A nanobody against a Streptomycetaceae anti-sigma factor antagonist

A protein surface that mixes greasy and charged side chains sets a binder two tasks: covering the hydrocarbon closely, and leaving each polar group with either a partner or access to water. The site studied here, on an anti-sigma factor antagonist from Streptomycetaceae, was such a surface, built mostly from helices. The binder was a nanobody (VHH). All structures and outcomes below were computed predictions, and none was tested experimentally.

Target sequence: MHTLSVAITRQHDTVVLHPRGDVDHDSAPALTGVLEELDQSWRSLAVDLSSVPFMDSAGLHALLSLERRCRDRGVPLTLTGVGEQPGRLLELVGLAEFFTVAG

Starting nanobody: QLQLQESGPGLVKPSETLSLTCTVSGGSVSSGAQLFGWIRQPPGKGLEWIGHIFGLRYTKYNPSLENRVTISVDTSKNQFSLKLSSVTAADTAVYYCARLRIIDVDRGRVNPDYRGQGTLVTVSS

Here is the predicted structure of the unmutated complex.
Amino acid sequence: MHTLSVAITRQHDTVVLHPRGDVDHDSAPALTGVLEELDQSWRSLAVDLSSVPFMDSAGLHALLSLERRCRDRGVPLTLTGVGEQPGRLLELVGLAEFFTVAG
Amino acid sequence: QLQLQESGPGLVKPSETLSLTCTVSGGSVSSGAQLFGWIRQPPGKGLEWIGHIFGLRYTKYNPSLENRVTISVDTSKNQFSLKLSSVTAADTAVYYCARLRIIDVDRGRVNPDYRGQGTLVTVSS
């Protein structure tokens, strides 16, 4: 069971996802499933990780799935607010330079 | 039920490339949330992490070896592999393939939760 919530905000053609809570094997489907709730008008996706204190490898796979879906649409994905634990996880698995990180 | 089995030559000449393959059964290398990798144990020493691959293509290597190591996946054969170039006697060790679990992100620690029986590779003229 999981306590992740995902808020969505929109700024022109950019959609920003605001997950709050841990992104792990139990909660990751809630993050990836949110794209199915969006219309087709957006041209950029951002994921604000500032309220995500913990991720595991399933959470990273969820981020890769979001990135792949953006790539398939020809739109960019950006991560913002990457905290210490999720950042160390990215480095540990070899993803430190893969994602575009704003800031 | 996940099983891992190393294969490859047990004897490699100095300056050549050590090449090992891990065959995975009872599971799939294509599962995107898993870390697969290689560890080794030189004679009389502890286990040394060589490197791992996440999501079929994202690699991380031990800094002491990184310019000599390649890990790759062959999904059609359900295998992943290790190549270690320019070997010396210091590379003599028992080599294990493994599925790895992250146990301490802050300290960068991963441990095998499944591994093969290991295969001795001797670097010798």

Residues are numbered sequentially along each chain, without an antibody numbering scheme. At the start, all three binding loops met the target. In CDR1, Ala33 lay against target Ser57 and His61, with a backbone hydrogen bond to Ser57, and Leu35 touched target Val93. In CDR2, Phe54 covered target Ser57, Leu60, Leu64, Val93 and Leu95, with Tyr58 alongside, while His52 and Lys60 hydrogen-bonded to the target backbone at Leu92 and Glu91, respectively. In CDR3, Ile102 and Val110 met target Leu92, Val105 rested on target Gln85, Arg88 and Leu89, and Asp106 formed a salt bridge with that arginine. Each round applied swaps to the nanobody, working from the best design so far.

Round 1 made the CDR2 swap p.Tyr58Phe, which was predicted to stabilize the complex. Both rings lay against target Leu64, Leu95 and Phe98, so the difference came down to the tyrosine hydroxyl. A hydroxyl is costly to pull out of water when its neighbours offer no hydrogen bond, which may explain why phenylalanine suited this greasy patch better. Phe58 was carried forward.

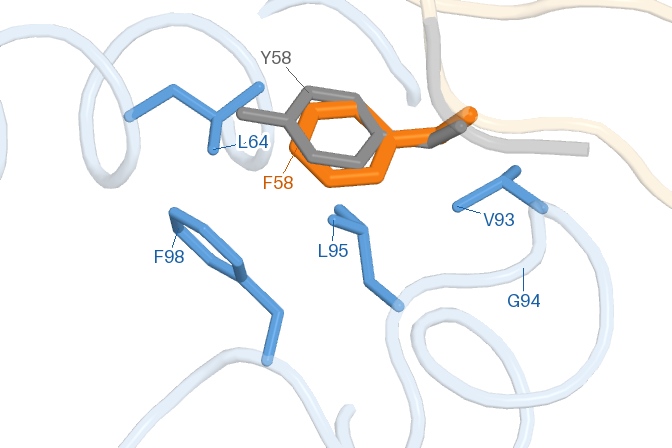
The swap p.Tyr58Phe, with the old side chain in gray, the new one in orange and target residues, including Leu64, Leu95 and Phe98, in blue. Dashes in these pictures mark polar contacts in a single prediction; the text counts only contacts that most of the models share.

In round 2, p.Phe58Arg/p.Gly108Asn made the modelled interaction much weaker. Phe58 had covered the greasy patch, and Gly108 in CDR3 had only grazed target Leu92. The variant could not be placed reliably on the target, so its contacts were unknown. A charge among hydrocarbon side chains was a plausible cause, but the effects of the swaps could not be separated, and both were dropped.

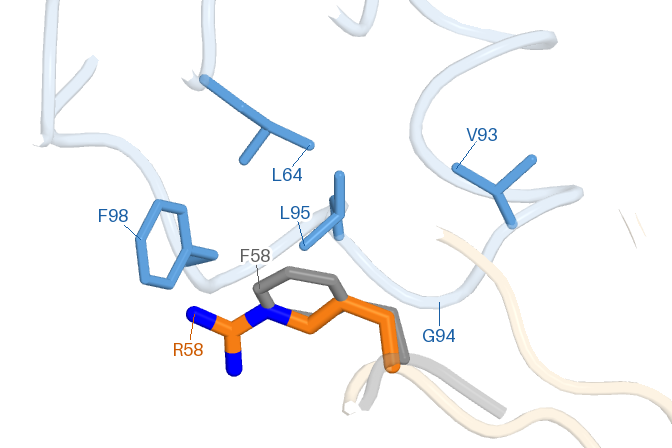
The swap p.Phe58Arg beside target Leu64, Leu95 and Phe98.

Round 3 tried p.Lys60Ile/p.Gly108Val, a pair predicted to destabilize the complex severely. No dependable binding arrangement emerged. Isoleucine has no side-chain donor to replace the hydrogen bond from Lys60 to the backbone of target Glu91, and valine restricts a loop far more than glycine does. Either change could have contributed, and neither was kept.

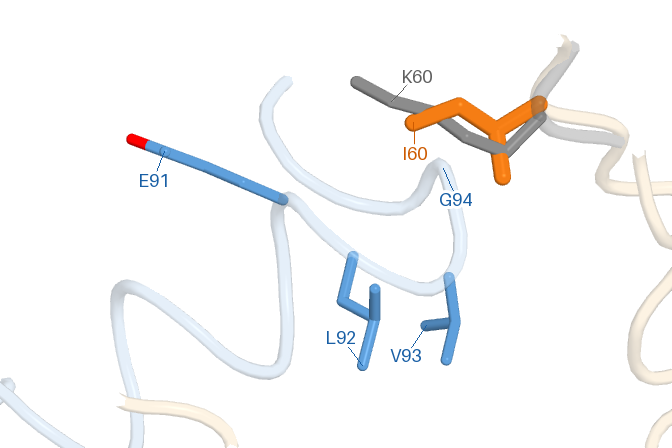
The swap p.Lys60Ile near target Glu91, Leu92, Val93 and Gly94.

With p.Leu35Tyr/p.Phe54Leu in round 4, the modelled interaction got far weaker. Leu35 and Phe54 had shared target Val93, with the ring also spanning the nearby leucines. The variant's position was too uncertain for its contacts to be read. A bulkier tyrosine may have crowded the interface, or a smaller leucine may have left it underfilled. The pair was discarded.

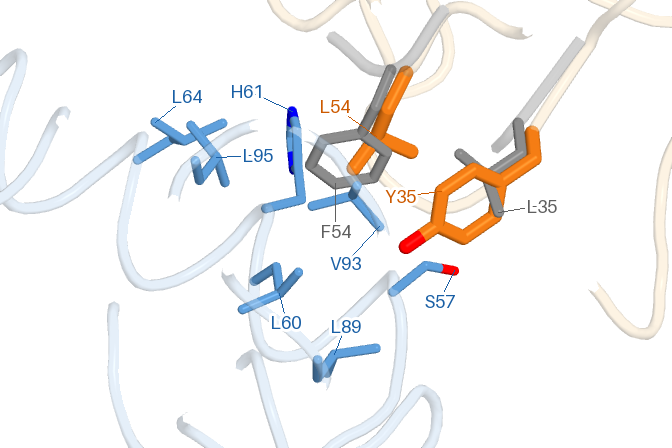
The variant p.Leu35Tyr/p.Phe54Leu laid onto the earlier design's pose, with target residues including Ser57, Leu60, Leu64, Val93 and Leu95.

Round 5 introduced p.Phe58Met, and the predicted result was a large destabilization of the complex. The ring's contacts with target Leu64, Leu95 and Phe98 gave way to an arrangement too uncertain to interpret. Methionine is hydrophobic but slender and flexible, so greasiness alone apparently did not meet this position's needs. Phe58 stayed.

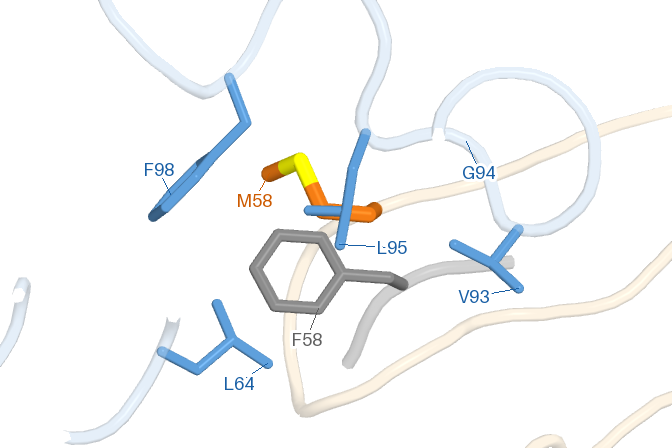
The swap p.Phe58Met among target Leu64, Leu95 and Phe98.

In round 6, p.Gly108Tyr left the modelled interaction essentially unchanged. Where glycine had hardly reached target Leu92, tyrosine lay against both Glu91 and Leu92. The position could therefore accept a large side chain, but the added contact brought no evident benefit, and the glycine was retained.

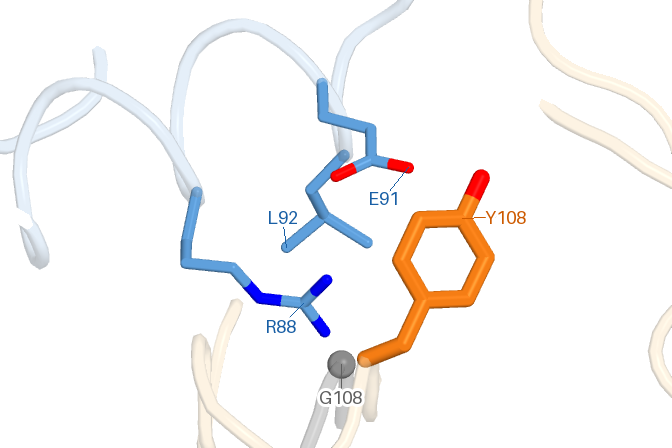
The swap p.Gly108Tyr with target Arg88, Glu91 and Leu92.

Round 7 made p.Asp106Phe in CDR3, and the modelled interaction got stronger. Although Asp106 had formed a salt bridge in the starting model, it only brushed target Arg88 in the best design so far. Phenylalanine settled against target Glu84, Gln85 and Arg88 and added a backbone hydrogen bond to Arg88. These polar residues have hydrocarbon stems, which probably gave the ring a surface to rest on. Phe106 was carried forward.

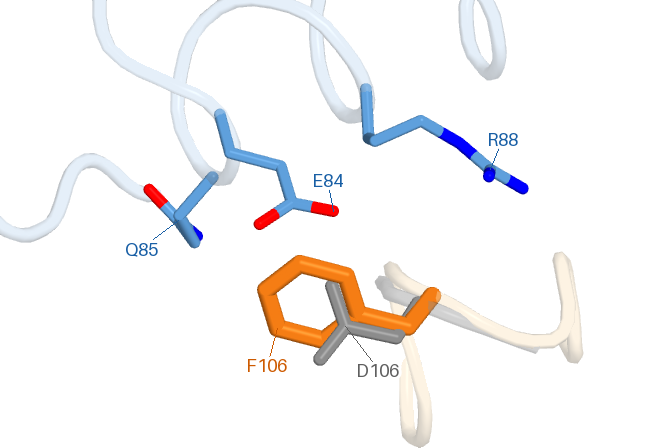
The swap p.Asp106Phe beside target Glu84, Gln85 and Arg88.

The swap in round 8, p.Ile102Val, was predicted neither to stabilize nor to destabilize the complex appreciably. Isoleucine had touched target Leu92, whereas valine touched Leu89 as well, and nanobody Val105 regained contact with target Gln85. The two branched side chains differ by a single carbon and seemed to serve about equally well here. Ile102 remained.

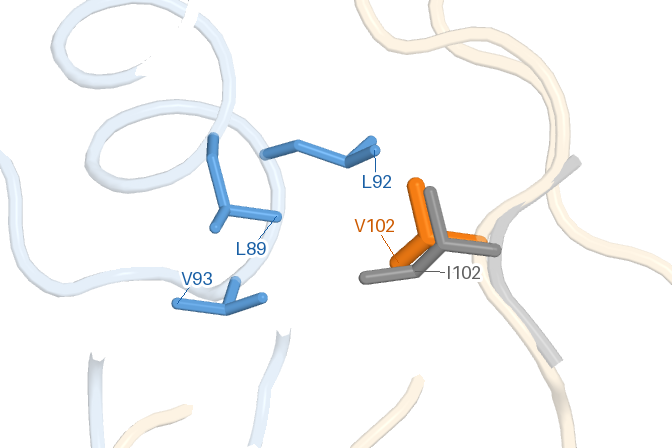
The swap p.Ile102Val near target Leu89, Leu92 and Val93.

Round 9 brought p.Arg57Glu/p.Phe106Asp, which weakened the modelled interaction. Arg57 in CDR2 had sat near another positive charge, target Arg71, and its glutamate replacement made no lasting contact. Asp106 touched target Arg88 and formed a salt bridge with it, but lacked the ring's contacts with Glu84 and Gln85. Both swaps looked attractive by charge alone. Loss of the ring would fit round 7, though a contribution from Glu57 could not be excluded. Neither swap was kept.

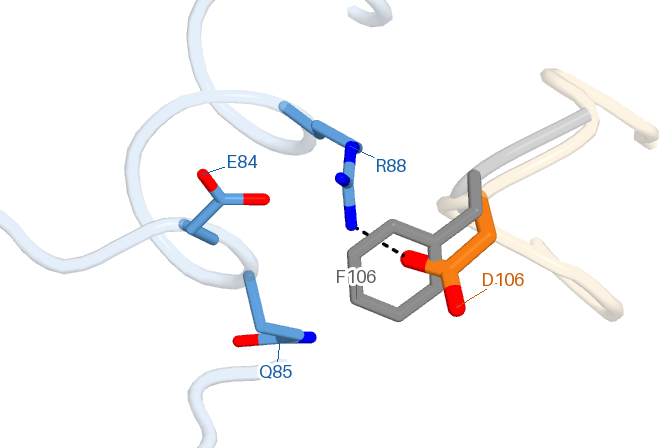
The swap p.Phe106Asp with target Glu84, Gln85 and Arg88.

After p.Arg101Val in round 10, the modelled interaction was about as strong as before. Neither side chain at this CDR3 position made sustained contact with the target, which was consistent with the charge being dispensable there. The swap was not adopted.

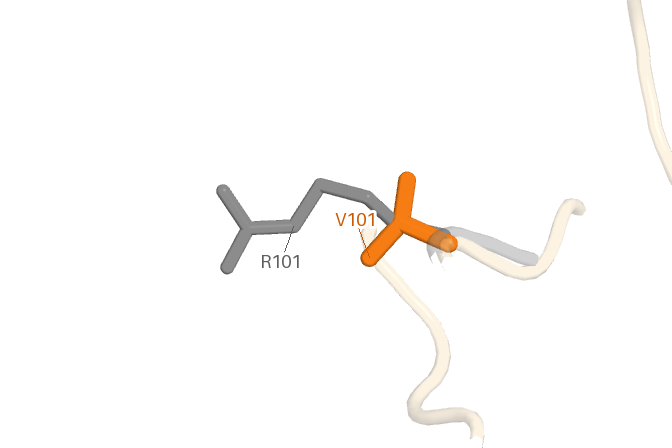
The swap p.Arg101Val, with no target residue close enough to be drawn.

Round 11 tested p.Leu56Gly in CDR2, and it was predicted to stabilize the complex. Neither residue engaged the target steadily, so direct contacts did not explain the gain. Nanobody Lys60 did acquire a contact with target Gly94. Glycine allows backbone angles that other residues disfavor and may have let the loop settle more comfortably. Gly56 joined Phe58 and Phe106 in the best design so far.

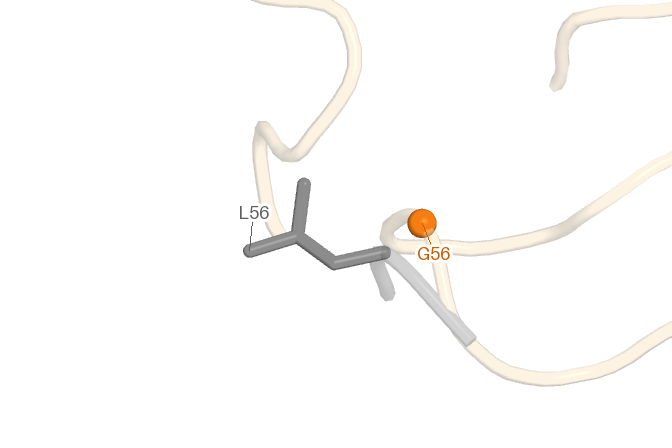
The swap p.Leu56Gly, with no target residue near enough to appear.

In round 12, p.Ala33Gly/p.Asn111Glu made little difference to the predicted stability of the complex. Position 33 kept its backbone hydrogen bond to target Ser57, an interaction that needed no methyl group. Position 111 in CDR3 had no persistent target contact before or after. Both swaps were set aside.

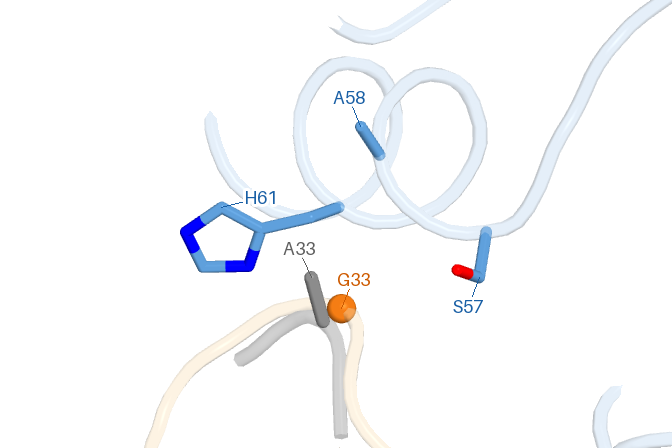
The swap p.Ala33Gly beside target Ser57, Ala58 and His61.

Round 13 tried p.Ala33Met/p.Ile102Trp, and the modelled interaction weakened sharply. Met33 touched target His61 but lost the backbone hydrogen bond to Ser57. Trp102 met target Ser57, Leu89 and Val93 in place of Leu92. Elsewhere, nanobody Phe54, Lys60 and Val105 lost their contacts with target Ser57, Gly94 and Arg88, respectively. Such scattered losses suggested that the added bulk had shifted the nanobody, although neither swap could be blamed alone. The pair was dropped.

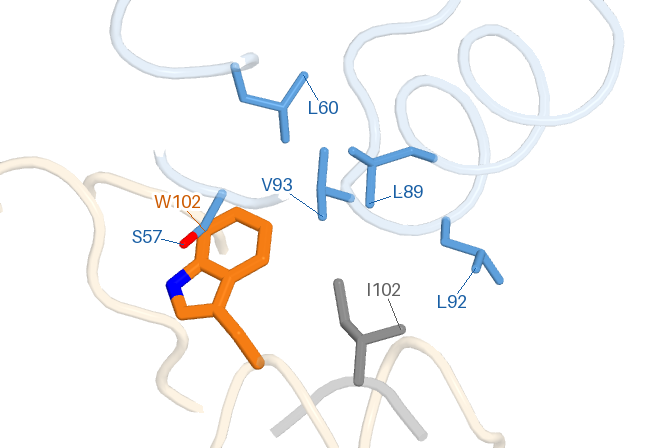
The swap p.Ile102Trp among target Ser57, Leu60, Leu89, Leu92 and Val93.

The pair in round 14, p.Ala33Gly/p.Phe58Met, was predicted to destabilize the complex greatly. Gly33 preserved the backbone hydrogen bond to target Ser57, while Met58 reached target Leu95 and Phe98 but no longer Leu64. Rounds 5 and 12 pointed to methionine as the likelier cause. Neither swap was retained.

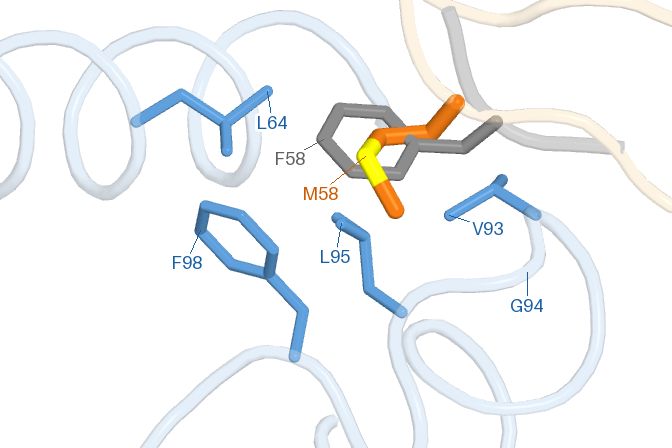
The swap p.Phe58Met near target Leu64, Leu95 and Phe98.

Round 15 applied p.Phe58Met alone to the best design so far, and the modelled interaction again got much weaker. Methionine touched target Gly94, Leu95 and Phe98, and nanobody Arg57 gained a contact with target Phe98, but the contact from position 58 to target Leu64 was once more missing. This swap was thus sufficient for a large loss, probably because a broad, rigid ring spanned the patch better than a flexible chain. Phe58 stayed.

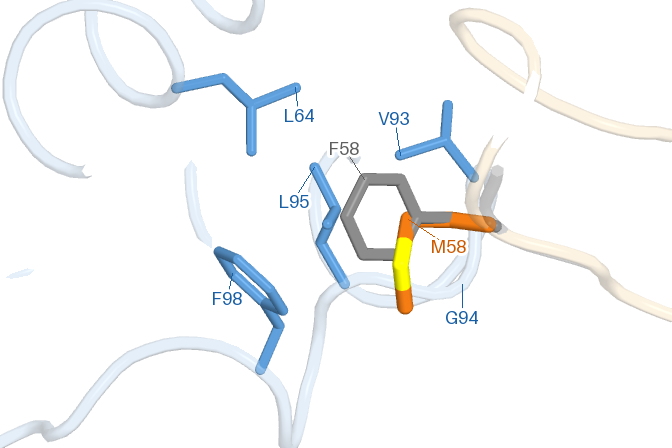
The swap p.Phe58Met with target Leu64, Val93, Gly94, Leu95 and Phe98.

In round 16, p.Gly32Pro/p.Gly55Glu strengthened the modelled interaction. Gly32 in CDR1 had only skimmed target His61, and Gly55 in CDR2 had made no steady contact. Both new side chains lay against His61, and Glu55 also hydrogen-bonded to it. Nanobody Ala33 gained packing against target Ser57, as did Lys60 against target Leu92. Proline may have stiffened its loop while glutamate gave the histidine a polar partner, but their separate contributions were unknown. Both were kept.

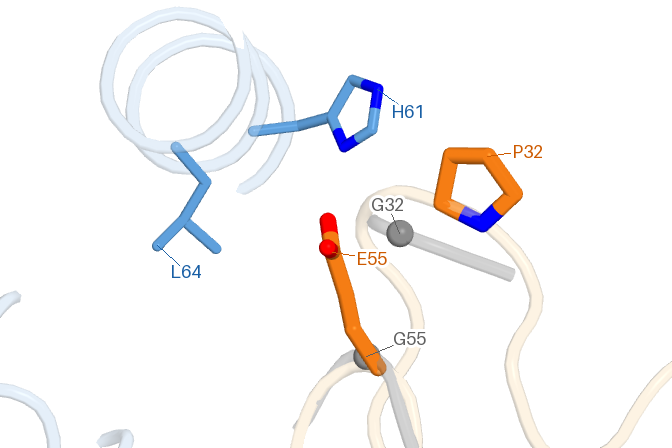
The swaps p.Gly32Pro/p.Gly55Glu beside target His61 and Leu64.

The best design overall carried p.Gly32Pro/p.Gly55Glu/p.Leu56Gly/p.Tyr58Phe/p.Asp106Phe. Its modelled interaction was far stronger than that of the starting nanobody, and its interface was predicted with confidence.

Final nanobody: QLQLQESGPGLVKPSETLSLTCTVSGGSVSSPAQLFGWIRQPPGKGLEWIGHIFEGRFTKYNPSLENRVTISVDTSKNQFSLKLSSVTAADTAVYYCARLRIIDVFRGRVNPDYRGQGTLVTVSS

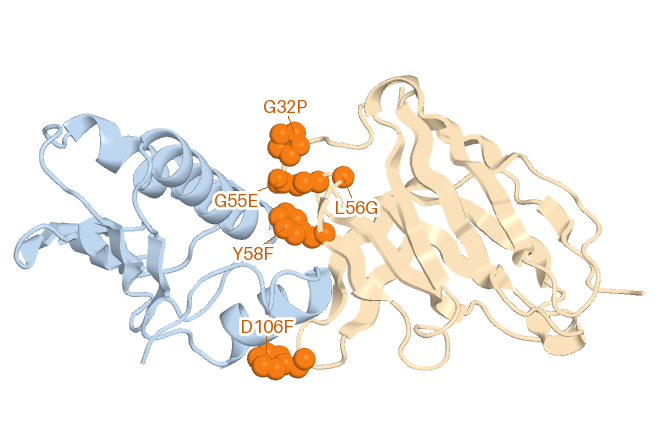
The whole final complex, with the target in pale blue, the nanobody in pale orange and the side chains that differ from the start as orange spheres.

Against this target, the predictions favored aromatic cover for the hydrophobic patch formed by Leu60, Leu64, Val93, Leu95 and Phe98. Nanobody Phe54 and Phe58 supplied it, with Leu35 alongside. The evidence was clearest at position 58, where phenylalanine outperformed tyrosine and far outperformed methionine. In CDR3, the predictions favored a modest branched side chain at 102 against target Leu92, and a ring over a carboxylate at 106 along target Glu84, Gln85 and Arg88, with nanobody Val105 adjoining.

Around that core, the favored design kept hydrogen bonds from the Ala33 backbone to target Ser57 and from His52 and Lys60 to the target backbone. It also set Pro32 and Glu55 together against target His61 and had glycine at 56. The predictions argued against giving up the ring at 58, enlarging 33 and 102 together, and the paired swaps that removed Phe54 or Lys60. They also showed that an extra contact or a better-looking match of charges was no guarantee of a stronger modelled interaction.